Biochemist: The target is an SseB protein N-terminal domain-containing protein from an unclassified Picosynechococcus, and the binder is a nanobody.

Target: MDLDQQLQVLIDQAPQDGKMPQVMAQAIAPVLKAFAQKLQSLEYYVCQSLEGDWLITTLAQQSDPQQTKTVIYGFSSLALAQQHQGSNADPSLIAVPLPVTHLLFQLFSLAAVDSLILTEAQGSLEIRRQDLQQAVQQQLLGDRPRQTPGSQWA

Starting nanobody: EVQLVESGGGLVQPGGSLRLSCAASGRTSNTVMRGWFRQAPGQEREFVALIFWKNGDKDYSDSAKGRFTISRDNAKNTVYLQMNSLKPEDTGVYFCAAITVIIIPIIYWGQGTQVTVSS

Structure prediction before any mutation:
């Protein structure tokens, strides 16, 4: 599925309450698309339990080791996921390929996770939940009548 | 909904072979993976072998590598597990699985087939 097809699934699956399909289409989906366009893969392999729980890794921050953050790793290929697991792979976990926009949506809304760390063939990128939330807030506020960006000519 | 039916389990001596089959029916169009898991008495269910439906990639647990082979027949919507060089440690209930993804992954399970490896 291309990005627009992935986003249409999110819109179609939104609660049919007269509100969330429009919020999804007008605010959330454009932000997910903008973040996904910076990435090289349309899907990422994410490790999860057989009950559907994502494998969450707790990292200690260098500036304050008592502060932690939670991350989920995603990999652009099965080979990269296998390489990350090494020789001590946990047989109770499976790597599941997920559409990139759906993975970003789950980071934004459903998971108590601070960041995704997405590994490509050439390196890794961190996507913070806070950055997604801020971008959606800006999209929602951008409909206010004060026109600052348009006066600067894009 | 996906329905899965396993067959091919049984009693076998160490060093023997078995071939498990899993036929799928129902709404299978969103399947991303199919494969086999096993559960020994008193143990948690564990991964044995998976085949990724889009590209045909295969993944095996460390205990299965070199002895077990997963394969598929798309016309019959069936997945197979060829188990060779069976050991008593391979004894357990083998479950066929289908993983579907629309947004959230859903795992569908078969009823299980008993594999017993003993003298």

Numbering each chain sequentially, how does the nanobody sit?

Structural biologist: Every structure and binding outcome here is computed, not measured. In CDR3, I103 rests against target V9, L10, Q13 and H102, while P105 covers target Q48, V96 and L98. In CDR2, L50 meets target I94, and K54 forms a salt bridge with target E43. Framework F37 and W109 lie against the target's own L50.

Biochemist: For the first round, is L50R/I103L a stronger binder?

Structural biologist: No, it is predicted to be far weaker, with no reliable pose. Arginine brings charge beside target I94, and leucine reshapes the side chain facing target L10 and H102. Either could be responsible.

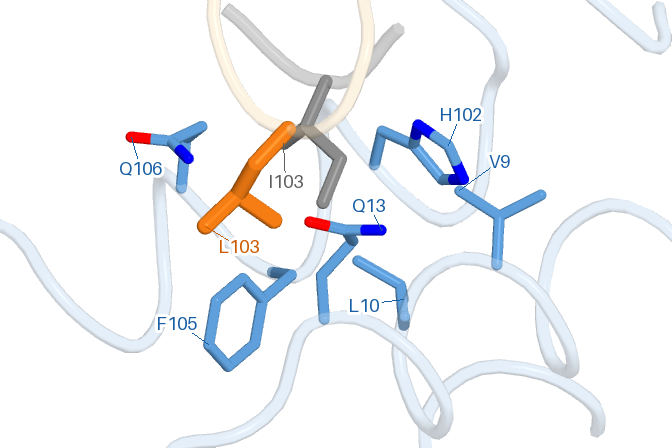
I103L near target V9, L10, Q13 and H102, with the old side chain gray, the new one orange and target residues blue. Here and below, any dashes link polar atoms that lie close in one sampled model; the description keeps to bonds found in a majority of the models.

Biochemist: Would dropping P105V mean missing a better binder?

Structural biologist: No, predicted binding declines sharply, and the nanobody cannot be placed with confidence. Valine is also nonpolar, so proline's rigid ring probably matters for fitting the loop against target Q48, V96 and L98.

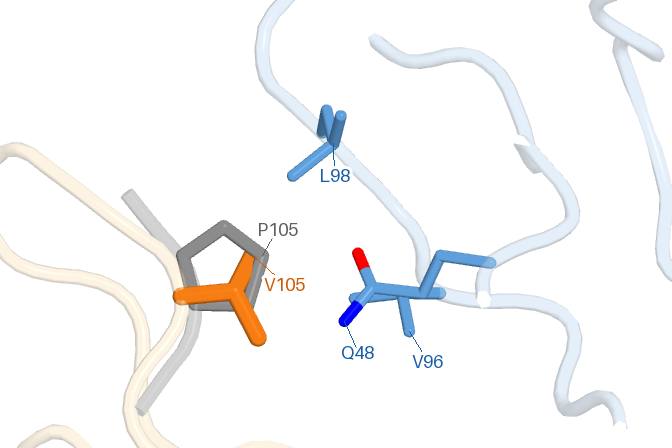
P105V laid onto the earlier pose, beside target Q48, V96 and L98.

Biochemist: Does L50I/D59P reduce the hold on the target?

Structural biologist: Yes, the modelled hold is reduced. Binder I50 only grazes target I94, and P59 trades a hydrogen bond with target Q82 for contact with target L78. Either loss may contribute.

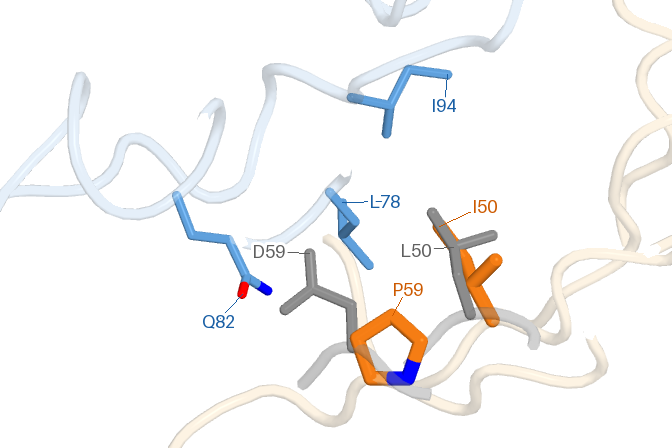
L50I/D59P with target L78, Q82 and I94.

Biochemist: What does D57E/P105F do to predicted binding?

Structural biologist: Decline, and a large one, without a dependable pose. Binder D57 only skims target L78, so I suspect phenylalanine fits poorly in proline's place, although the pair doesn't isolate that.

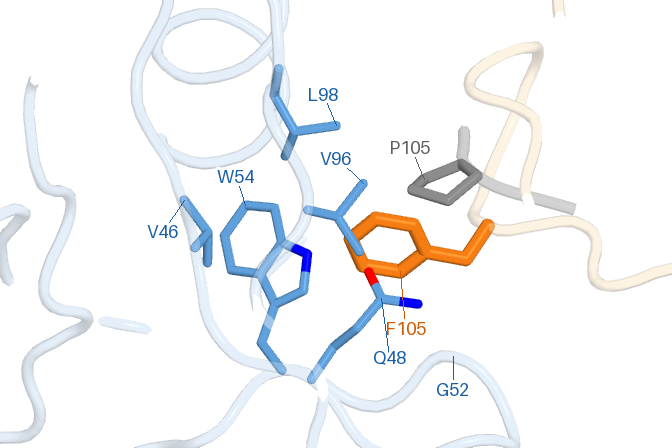
P105F superimposed on the earlier pose, near target Q48, W54, V96 and L98.

Biochemist: Is M33L/I104K expected to increase affinity?

Structural biologist: No, a decrease is expected. Binder L33 still meets target V96, and K104, like isoleucine, hardly reaches target Q106. Binder I103 loses target V9, but the contacts offer no clear explanation.

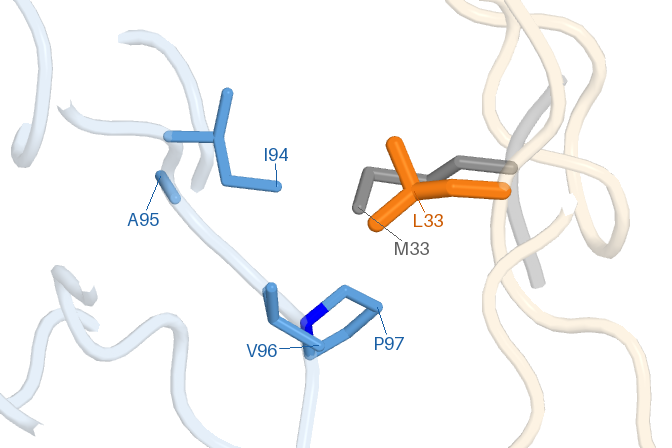
M33L beside target I94, A95, V96 and P97.

Biochemist: Is I103T a stronger binder?

Structural biologist: No, it is predicted to be much weaker, with no trustworthy pose. Threonine is smaller and carries a hydroxyl, which probably suits the greasy patch around target V9 and L10 less well than isoleucine.

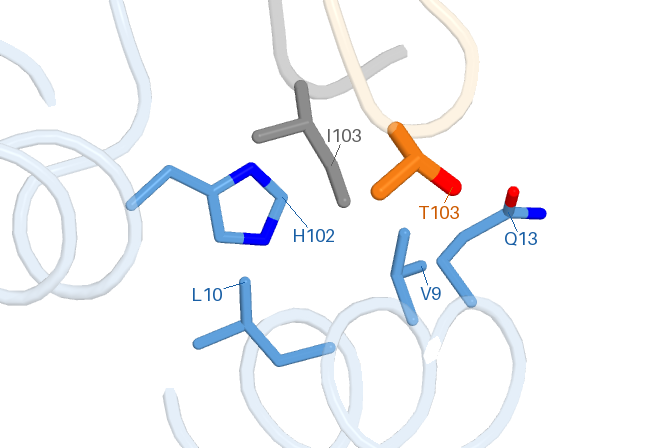
I103T laid onto the earlier pose, with target V9, L10, Q13 and H102.

Biochemist: Would dropping I104R mean missing a better binder?

Structural biologist: Yes, keep it; it is predicted to bind better and becomes the parent. Where isoleucine only brushes target Q106, arginine hydrogen-bonds to it. Its long reach and branched donor group may supply what lysine does not. Binder M33 also gains target P97, while I103 loses target V9, so that contact seems dispensable.

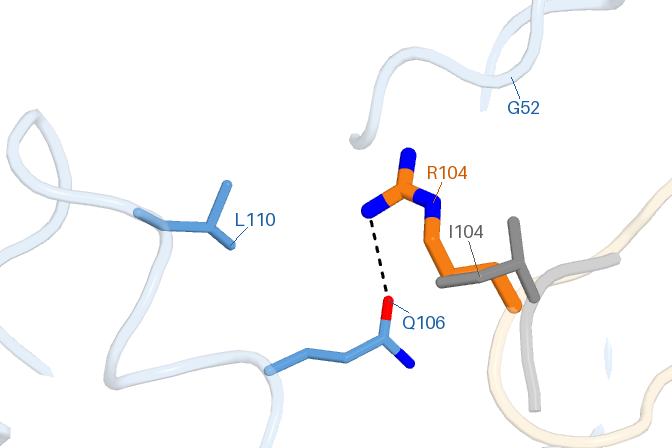
I104R with target G52, Q106 and L110.

Biochemist: Does K58T reduce this parent's hold?

Structural biologist: Yes, the computed hold is reduced. Both residues scarcely touch target L78, but binder R104 loses its bond to target Q106, suggesting an indirect effect.

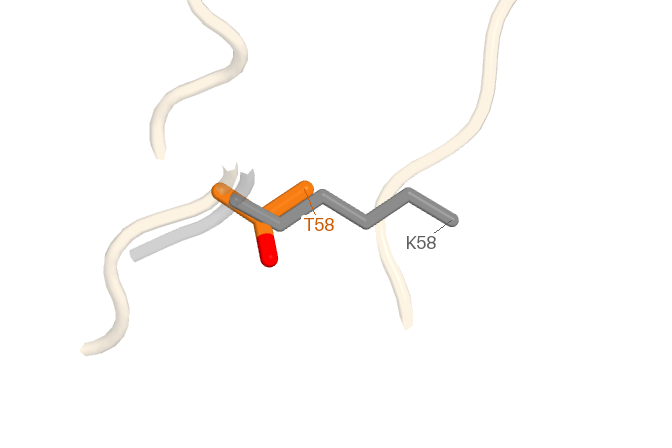
K58T, with no target residue close enough to draw.

Biochemist: Give me a verdict on the predicted effect of L50Q.

Structural biologist: Decline, a steep one. Glutamine gives up leucine's packing against target I94 and hydrogen-bonds to the backbone of target P97. The pose shifts, and binder I103 and R104 lose their bonds to target Q106. The new bond apparently cannot repay that disruption.

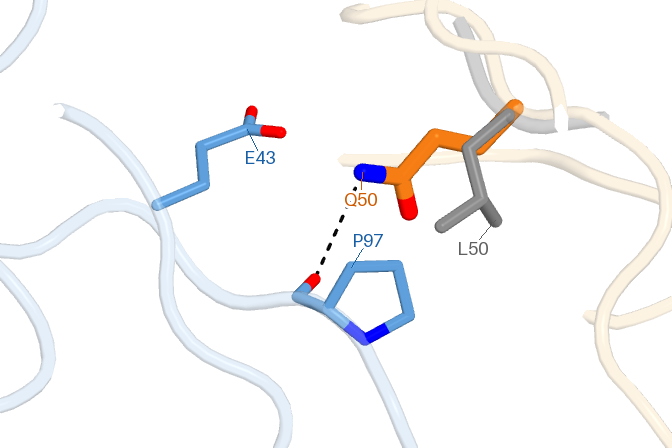
L50Q near target E43 and P97, with the old binder laid onto the new pose.

Biochemist: Is M33Y/F52I expected to increase affinity?

Structural biologist: No, a decrease is expected, in a different pose. Binder residue 33 leaves target V96 and P97 for P99 and a hydrogen bond with H102. Binder residue 52 leaves target Y45, L78 and P97 for M1. Losing the original fit along the strands plausibly costs more than these contacts return.

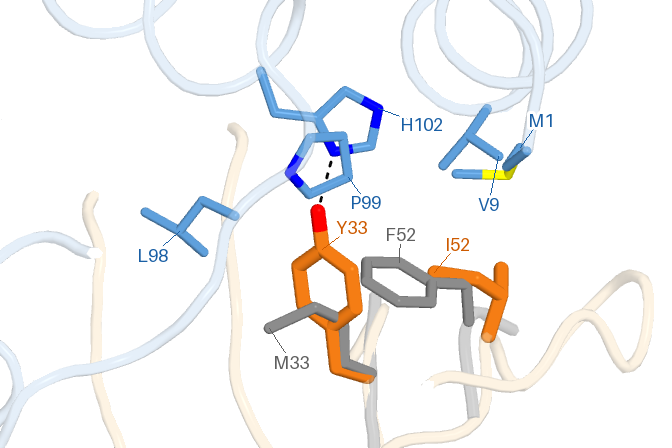
M33Y/F52I near target M1, P99 and H102, with the old binder laid onto the new pose.

Biochemist: Is L50V/R104Q a stronger binder?

Structural biologist: No, it is modelled as weaker. The shorter valine loses target I94, and glutamine touches target Q106 without arginine's hydrogen bond. Binder I99 picks up target I94 and V96, seemingly without making up the difference.

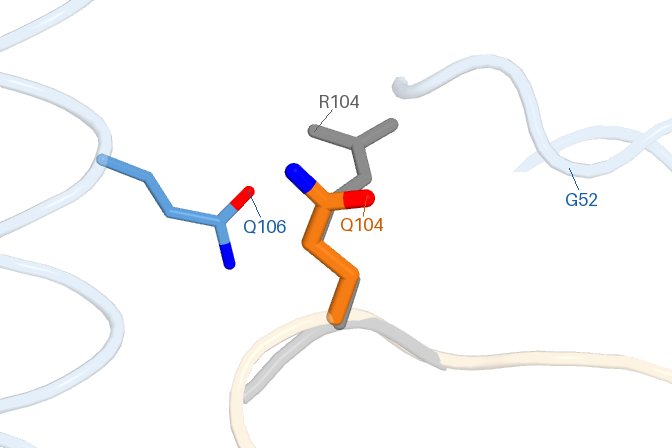
R104Q beside target G52 and Q106.

Biochemist: If I drop I102T/P105W, do I miss a better binder?

Structural biologist: No, predicted binding falls greatly, and no convincing pose emerges. The parent's I102 lies against target Q13, and threonine might disturb that. Bulky tryptophan is my stronger suspect, given the other replacements of binder P105.

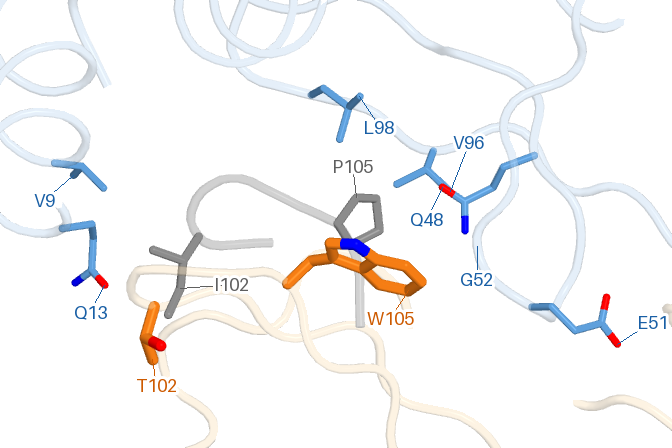
I102T/P105W laid onto the earlier pose, with target Q13, Q48, V96 and L98.

Biochemist: Does F52D/K58T reduce the hold?

Structural biologist: No, the predicted hold becomes firmer, and both changes join the parent. Aspartate replaces aromatic packing with a hydrogen bond to target Y45, while T58 makes a backbone hydrogen bond with target Q82. Since K58T alone fares worse, the gain presumably comes from F52D or from the combination.

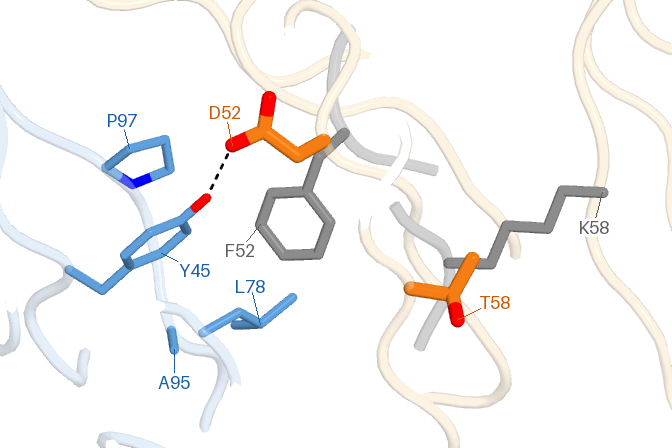
F52D/K58T with target Y45, L78, A95 and P97.

Biochemist: What is predicted for T31I/R34M?

Structural biologist: Improvement. Both are carried forward, though neither position touches the target steadily, before or after. Binder I103 regains a backbone hydrogen bond with target Q106, and binder R45 loses target L50. The changes may help position the loops, but direct contacts don't explain the gain.

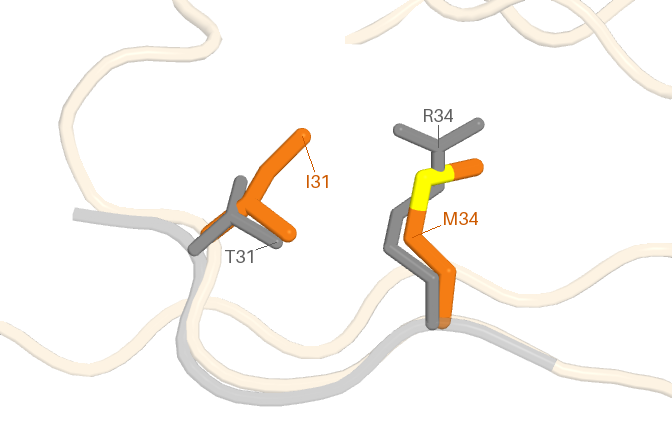
T31I/R34M, with no target residue near enough to draw.

Biochemist: Is V101M expected to increase affinity?

Structural biologist: No, a decrease is expected. Methionine keeps valine's contact with target L98, but binder I103 loses its packing against target H102 and its bond to Q106, and binder P105 loses target V96. The longer side chain may nudge CDR3 out of place.

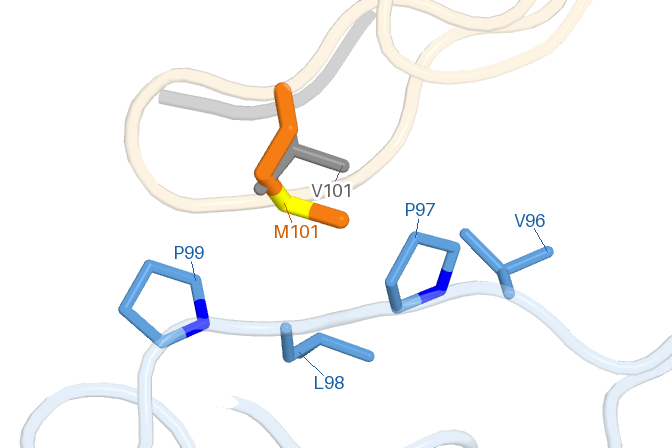
V101M beside target V96, P97, L98 and P99.

Biochemist: Is I102S a stronger binder?

Structural biologist: No, it is predicted to be weaker. Serine keeps the backbone bond with target H102 and swaps packing against target Q13 for a hydrogen bond, while binder I103 loses target H102. Nonpolar bulk seems more useful here than a bond that must compete with water.

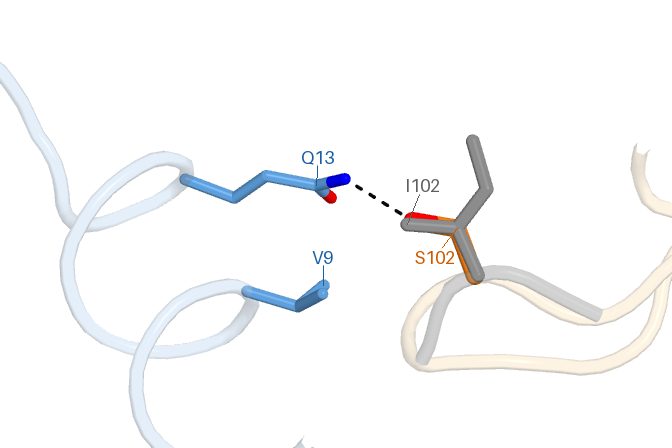
I102S with target V9 and Q13.

Biochemist: Would dropping D52S/I99L mean missing a better binder?

Structural biologist: No, computed binding declines sharply. Serine loses aspartate's hydrogen bond to target Y45. Leucine keeps target V96 and adds I94, but binder V101 and I103 lose target L98 and H102, respectively. Either change could be to blame.

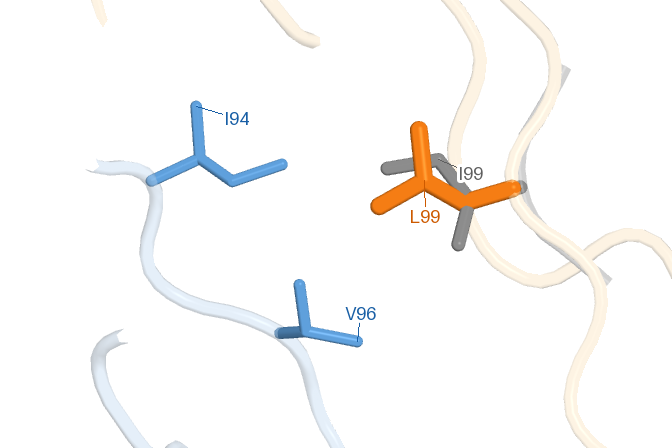
I99L beside target I94 and V96.

Biochemist: Which design comes out best overall?

Structural biologist: The one carrying T31I/R34M/F52D/K58T/I104R. It is predicted to bind far better than the start, with a confidently modelled interface.

Its sequence: EVQLVESGGGLVQPGGSLRLSCAASGRTSNIVMMGWFRQAPGQEREFVALIDWKNGDTDYSDSAKGRFTISRDNAKNTVYLQMNSLKPEDTGVYFCAAITVIIRPIIYWGQGTQVTVSS

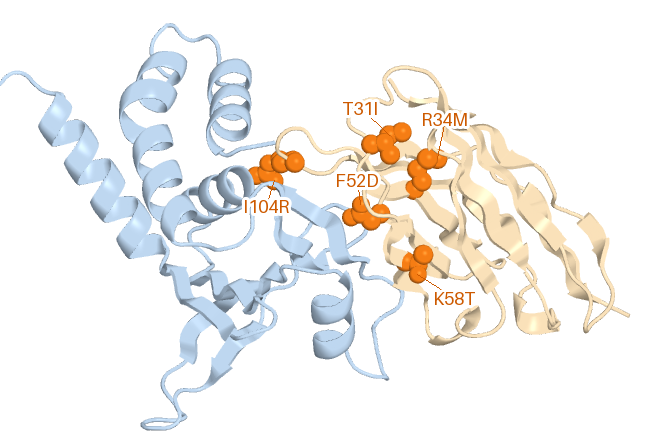
The whole final complex, with the target pale blue, the binder pale orange and side chains that differ from the start as orange spheres.

Biochemist: So what does this target want from a binder?

Structural biologist: The predictions favor a closely fitted nonpolar core. Binder L50 covers target I94, V101 and P105 cover the strand around target L98, and I102 and I103 lie by target Q13 and H102. Binder F37, I107 and W109 surround target L50.

Around that core, they favor polar partners: binder K54 for target E43, D59 for target Q82, and D52 for target Y45, introduced together with T58. Arginine is preferred at binder 104, although its bond to target Q106 is not among the final design's main contacts. Binder I31 and M34 help as a pair, apparently indirectly.

They argue against replacing binder P105, lengthening V101, or putting polar side chains at binder positions 50, 102 and 103, even where a new hydrogen bond forms.